# A minibinder against a Streptomyces carrier domain-containing protein

The starting design is an 83-residue minibinder that rests its third and fourth helices on a mostly helical surface of its target, a carrier domain-containing protein from Streptomyces.

Target: MEKGRMNACERLVAATLIEIMKAKGEIALQEIDLVEDETLRGKDFALFGLSSLDWMELASRVEKLAGVELDDAVMIDPEIRSIAGWSACLYRAGALS

Starting design: SMEEFKKKLAKLVRMIEGKAKEEDQAKLLRELAKDANDEMFDMIYDALMGVVIDYKDDEEIAKSAVRLLRELTYLYGEKKARQ

Backbone model:
Amino acid sequence: MEKGRMNACERLVAATLIEIMKAKGEIALQEIDLVEDETLRGKDFALFGLSSLDWMELASRVEKLAGVELDDAVMIDPEIRSIAGWSACLYRAGALS
Amino acid sequence: SMEEFKKKLAKLVRMIEGKAKEEDQAKLLRELAKDANDEMFDMIYDALMGVVIDYKDDEEIAKSAVRLLRELTYLYGEKKARQ
Repeated sequence: MEKGRMNACERLVAATLIEIMKAKGEIALQEIDLVEDETLRGKDFALFGLSSLDWMELASRVEKLAGVELDDAVMIDPEIRSIAGWSACLYRAGALS
Repeated sequence: SMEEFKKKLAKLVRMIEGKAKEEDQAKLLRELAKDANDEMFDMIYDALMGVVIDYKDDEEIAKSAVRLLRELTYLYGEKKARQ
């Protein structure tokens, strides 16, 4: 595993999540808190209060910024419902390489 | 109108269930999403997820619904980018 690239994938997902939460008026989580806390990294996005619309916005932006197109089946995969799981999927797909 | 939107959404679901050509399904999805508000996007999402759930045992139908969920995600992302 290339840790630097994995960290970048995690930071990409976390930063995008924060942007969406800030646009909703949600209070200050910082990127560092999300990537360094194992509980937050594994937390289902719905538990951050994201609606289906928020999730679609998050997914669209993350794939665009990561420069990869994940398989269609990923759209319903519970793995992509957390920072950690999605970052691993992006990493395996060659994101940010 | 909301009534016309609901009719088209029902038609999309029937097309997926009937295994219509992928191009025709995608075309109708894009028609539904054109000028759709957030409520309408949520309705499309729920309908497609309902197909995935209801047809988990029919790989072709479930896969078609998943493909359209991906297209919907792209379309919504483009809508938000314009705001």

The binder's Y45, L72, T73 and Y76 surround the target's M56. On one side, the binder's D42 hydrogen-bonds to the target's S52; on the other, its R70 forms salt bridges with the target's E63 and D72. All structures and outcomes here are computed predictions, untested by experiment. Each candidate makes replacements in the running best and is compared with it.

## Y to D at position 45, R to K at positions 67 and 70, E to Q at position 78

This candidate is predicted to be strongly affinity-reducing, with no reliable placement on the target. Aspartate cannot supply the ring that Y45 lays against the target's S52 and M56. That is a plausible cause, though the four replacements cannot be separated.

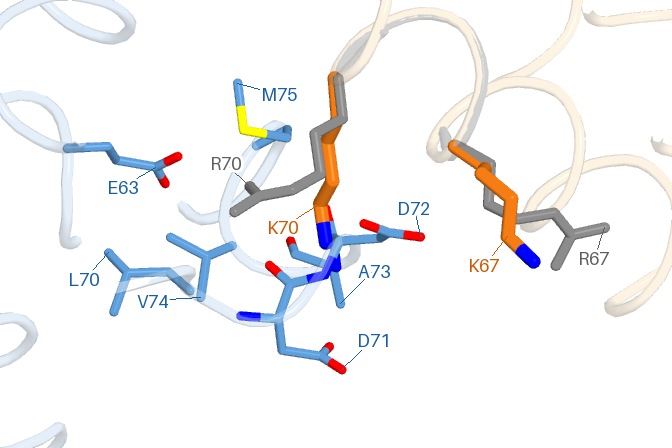
R to K at positions 67 and 70, overlaid on the earlier pose near the target's E63 and D72, with old side chains gray, new ones orange and target residues blue. Here and below, any dashes link polar atoms that lie close in one sampled model; a bond that most other predictions lack is treated as absent in the text.

## R to M at position 67, L to H at position 69

Should this pair be adopted, the target is expected to be held more weakly. H69 reaches the target's W55 and I76, but M67 only grazes the target's D72, and the binder's T73 loses the target's M75. Added contact does not guarantee a gain.

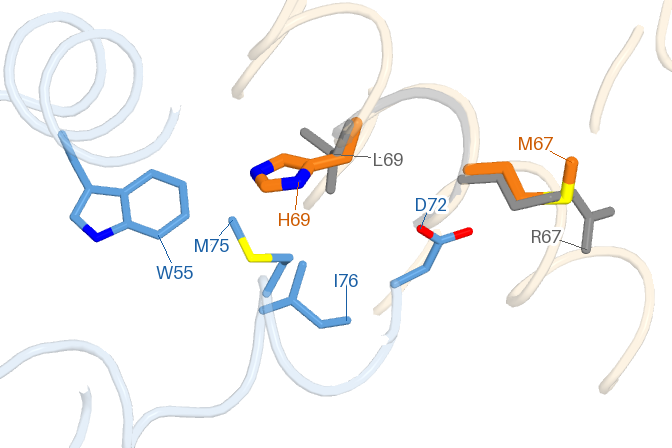
R to M at position 67 and L to H at position 69, near the target's W55, D72 and I76.

## F to I at position 41, T to Y at position 73

Predicted engagement wanes sharply, and no dependable pose emerges. F41 only brushes the target, whereas T73 fits among the target's M56, A59, S60 and M75. A tyrosine ring is probably too large for that space.

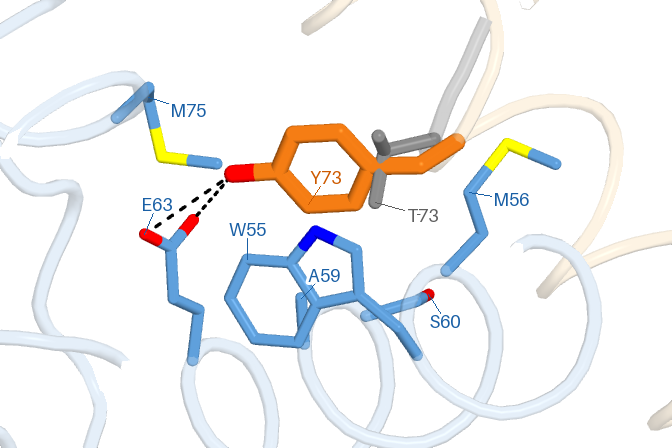
T to Y at position 73, among the target's M56, A59, S60 and M75.

## M to Y at position 49, R to F at position 70, L to I at position 72, Y to I at position 76

Binding drops steeply, per the model, leaving the pose uncertain. Phenylalanine cannot form R70's salt bridges, and both isoleucines alter side chains that cover the target's M56. Any of these could contribute.

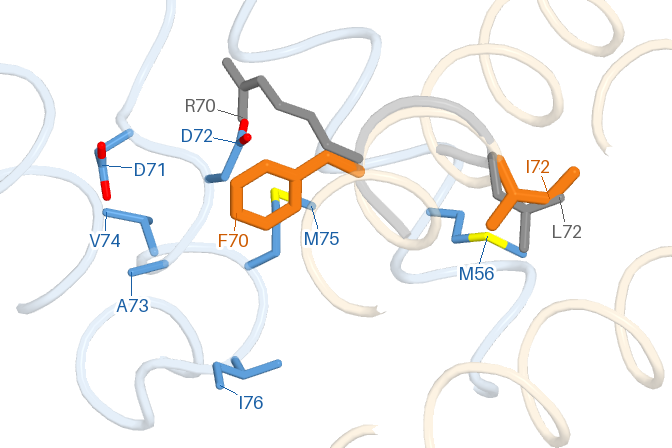
R to F at position 70 and L to I at position 72, overlaid on the earlier pose near the target's M56 and D72.

## D to E at position 42, G to E at position 77

This variant is predicted to bind far less tightly than the running best and finds no convincing pose. E42 lengthens the side chain that hydrogen-bonds to the target's S52. E77 puts bulk and charge where glycine skims the target's S60, which may crowd the helices.

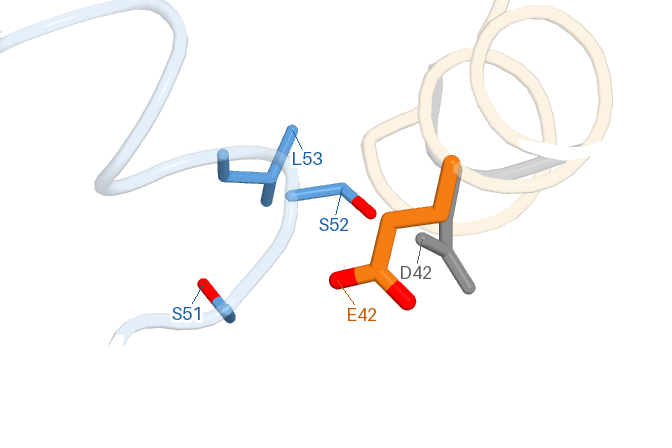
D to E at position 42, beside the target's S52 and L53.

## R to Y at position 67

The prediction classes this replacement as roughly affinity-neutral, and it is not kept. Tyrosine gives up arginine's packing against the target's D72, and a few nearby contacts lapse. R67 therefore seems dispensable.

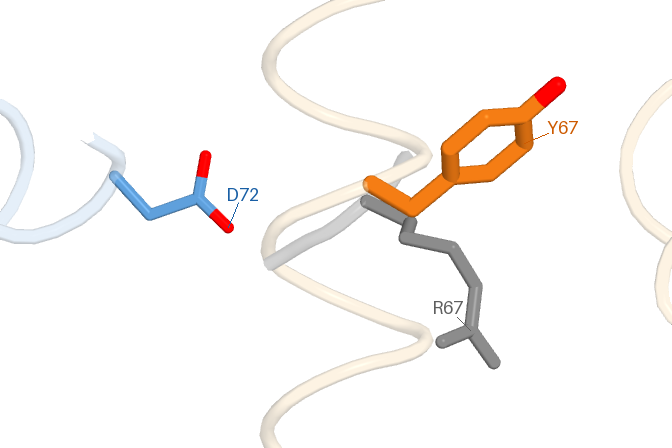
R to Y at position 67, near the target's D72.

## R to Q at position 70

With glutamine here, the target is expected to be held more weakly. Q70 hydrogen-bonds to the target's D72 and L70 backbone, but both salt bridges disappear, along with some packing. This acidic patch appears to want a positive charge.

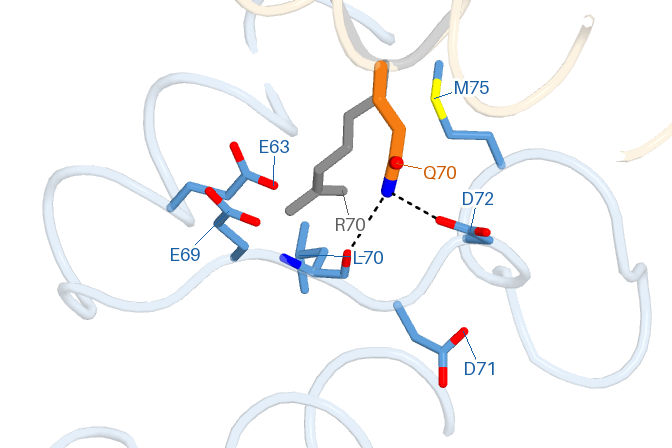
R to Q at position 70, near the target's E63, L70 and D72.

## R to K at position 70, T to V at position 73

Predicted engagement intensifies, and this candidate becomes the running best. K70 retains the charge and the backbone hydrogen bond, now bridging the target's E69 and D72. V73 exchanges a hydroxyl for a methyl at nearly constant size, which plausibly suits the target's nonpolar M56 and A59. Neither replacement can take sole credit.

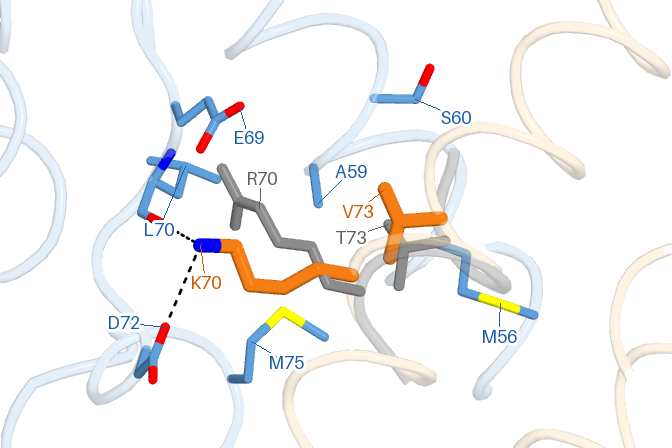
R to K at position 70 and T to V at position 73, near the target's M56, A59, E69 and D72.

## D to E at position 42, K to Q at position 70

Modelled binding drops. E42 loses the hydrogen bond to the target's S52, although the binder's D46 picks one up. Q70 again offers hydrogen bonds without salt bridges, supporting the case for charge at this position.

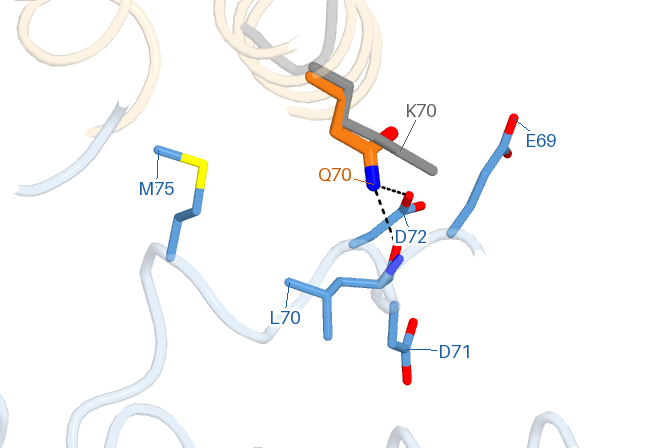
K to Q at position 70, near the target's E69, L70 and D72.

## Y to R at position 74

This variant is predicted to bind more tightly and takes over as the running best. Y74 makes no lasting contact, whereas R74 forms salt bridges with the target's E63 and E69. The likely benefit is a second positive charge at the acidic patch, restoring a partner to E63.

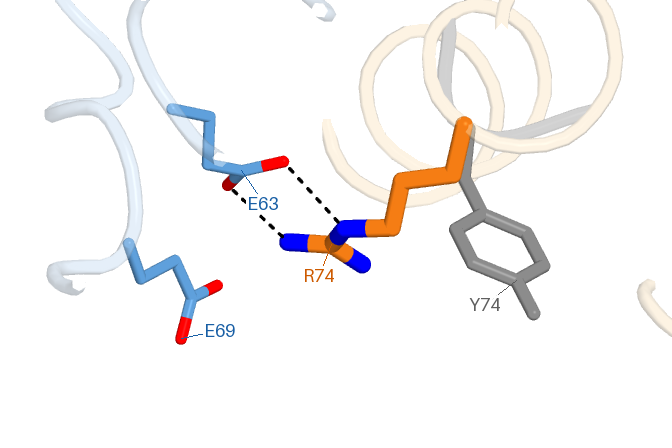
Y to R at position 74, beside the target's E63 and E69.

## D to S at position 42, V to T at position 73, R to E at position 74, Y to T at position 76

The model classes this combination as strongly affinity-reducing and cannot place it reliably. E74 would face the target's E63 and E69 with a like charge, while T76 removes the ring covering the target's L53, M56 and E57. Both are reasonable suspects.

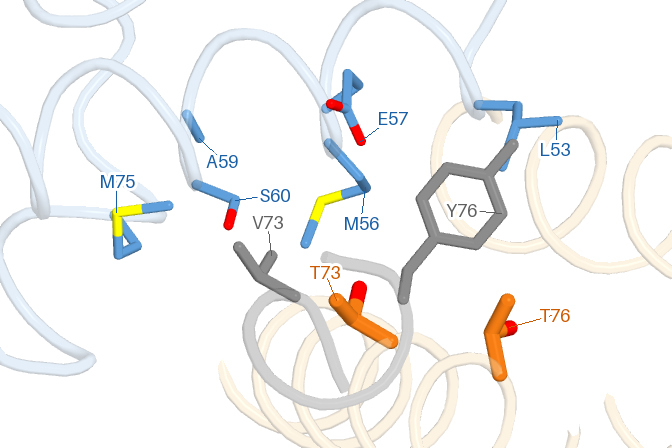
V to T at position 73 and Y to T at position 76, near the target's L53, M56 and E57.

## F to Q at position 41, M to A at position 49, V to T at position 66, L to F at position 72

If these are adopted, the expected hold on the target is much weaker, with no settled pose. In the running best, M49 and V66 both touch the target's I76. Shrinking one and making the other polar may erode that hydrophobic contact, although Q41 or F72 could also matter.

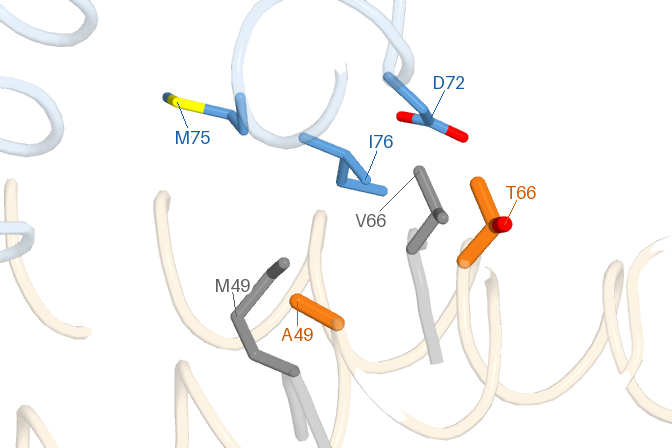
M to A at position 49 and V to T at position 66, near the target's M75 and I76.

## F to H at position 41, R to T at position 74

Predicted engagement falls away sharply, as does confidence in the pose. Threonine cannot bridge the target's E63 and E69. Yet earlier designs dock without those R74 bridges, so losing F41, which may support the binder's own fold, could also count.

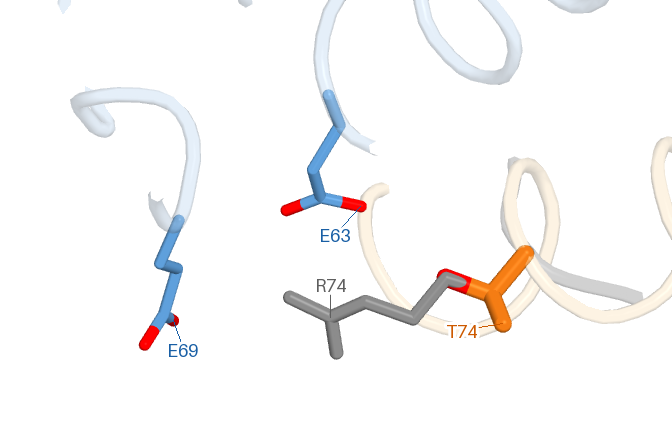
R to T at position 74, overlaid on the earlier pose near the target's E63 and E69.

## D to E at position 42, K to R at position 70, V to I at position 73, R to K at position 74

Binding drops heavily in the model, despite the conservative chemistry. E42 still hydrogen-bonds to the target's S52, and R70 bridges the target's E63, E69 and D72. However, K74 makes no stable contact, and I73 loses the target's M75. These contacts do not fully explain so large a fall.

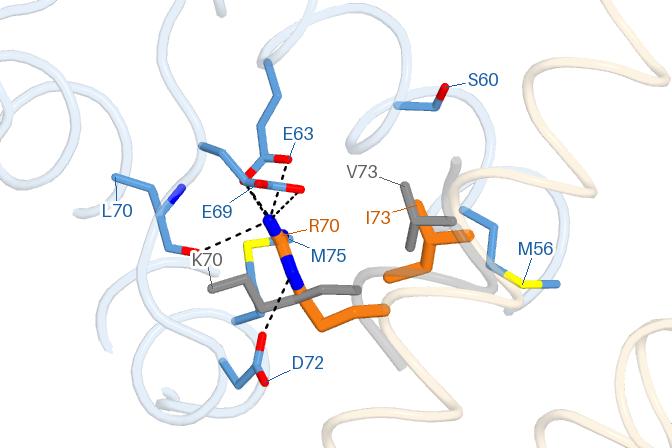
K to R at position 70 and V to I at position 73, near the target's M56, E63, E69 and D72.

## G to A at position 18, V to I at position 66, K to Y at position 79, A to E at position 81

This candidate is predicted to bind more tightly and becomes the running best. E81 gains a salt bridge with the target's K64, and I66 presents a larger hydrophobic group to valine's target partners, D72, M75 and I76. A18 and Y79 make no consistent target contact, though alanine may steady the first helix. The gain belongs to the set.

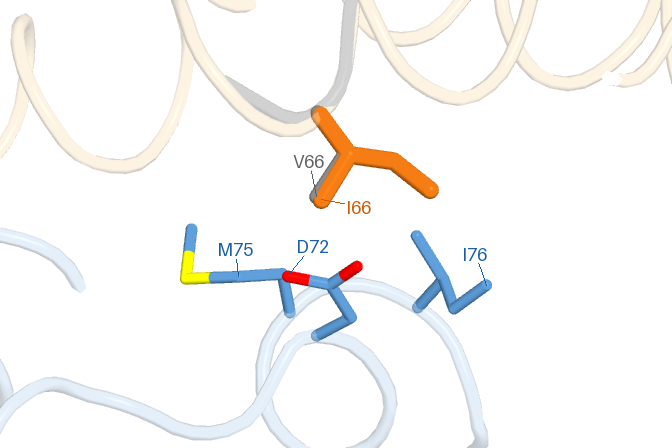
V to I at position 66, against the target's D72, M75 and I76.

## G to H at position 77

This replacement is predicted to be strongly affinity-reducing, leaving no trustworthy pose. Glycine lies close to the target's S60, so a histidine ring probably has no room. Crowding would also fit the earlier candidate carrying E77.

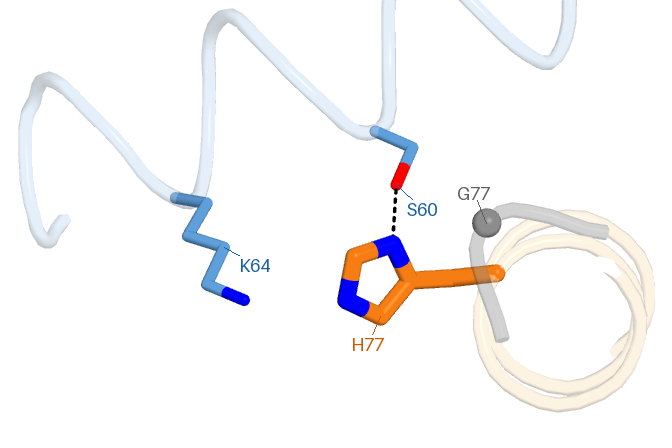
G to H at position 77, near the target's S60 and K64.

## What this target wants

The best design overall carries A18, I66, K70, V73, R74, Y79 and E81. It has a confidently modelled interface and is predicted to bind far better than the start.

Final design: SMEEFKKKLAKLVRMIEAKAKEEDQAKLLRELAKDANDEMFDMIYDALMGVVIDYKDDEEIAKSAIRLLKELVRLYGEYKERQ

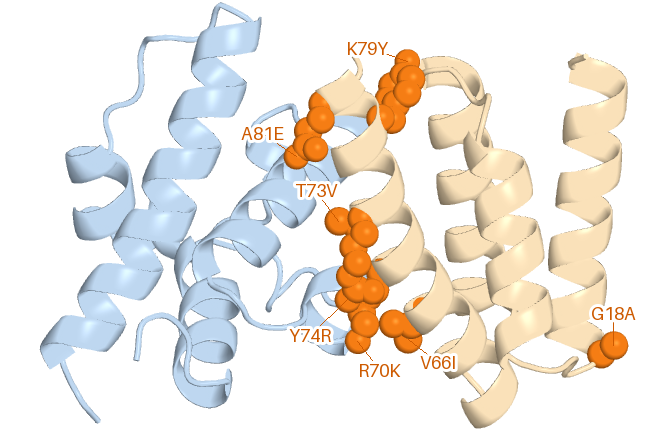
The final complex, with the target pale blue, the binder pale orange and side chains that differ from the start as orange spheres.

The predictions favor a close-fitting hydrophobic center: a compact V73, with Y45, L72 and Y76 around the target's M56, and M49 and I66 against the target's I76. Around it they favor complementary charges, with K70 and R74 facing the target's E63, E69 and D72, and E81 facing the target's K64. D42 retains its hydrogen bond to the target's S52, while position 67 appears more tolerant.

They argue against bulk at position 77 and a neutral side chain at position 70. Less directly, because these changes come in combinations, they discourage enlarging position 73, replacing F41 or R74, and removing the rings at positions 45 and 76.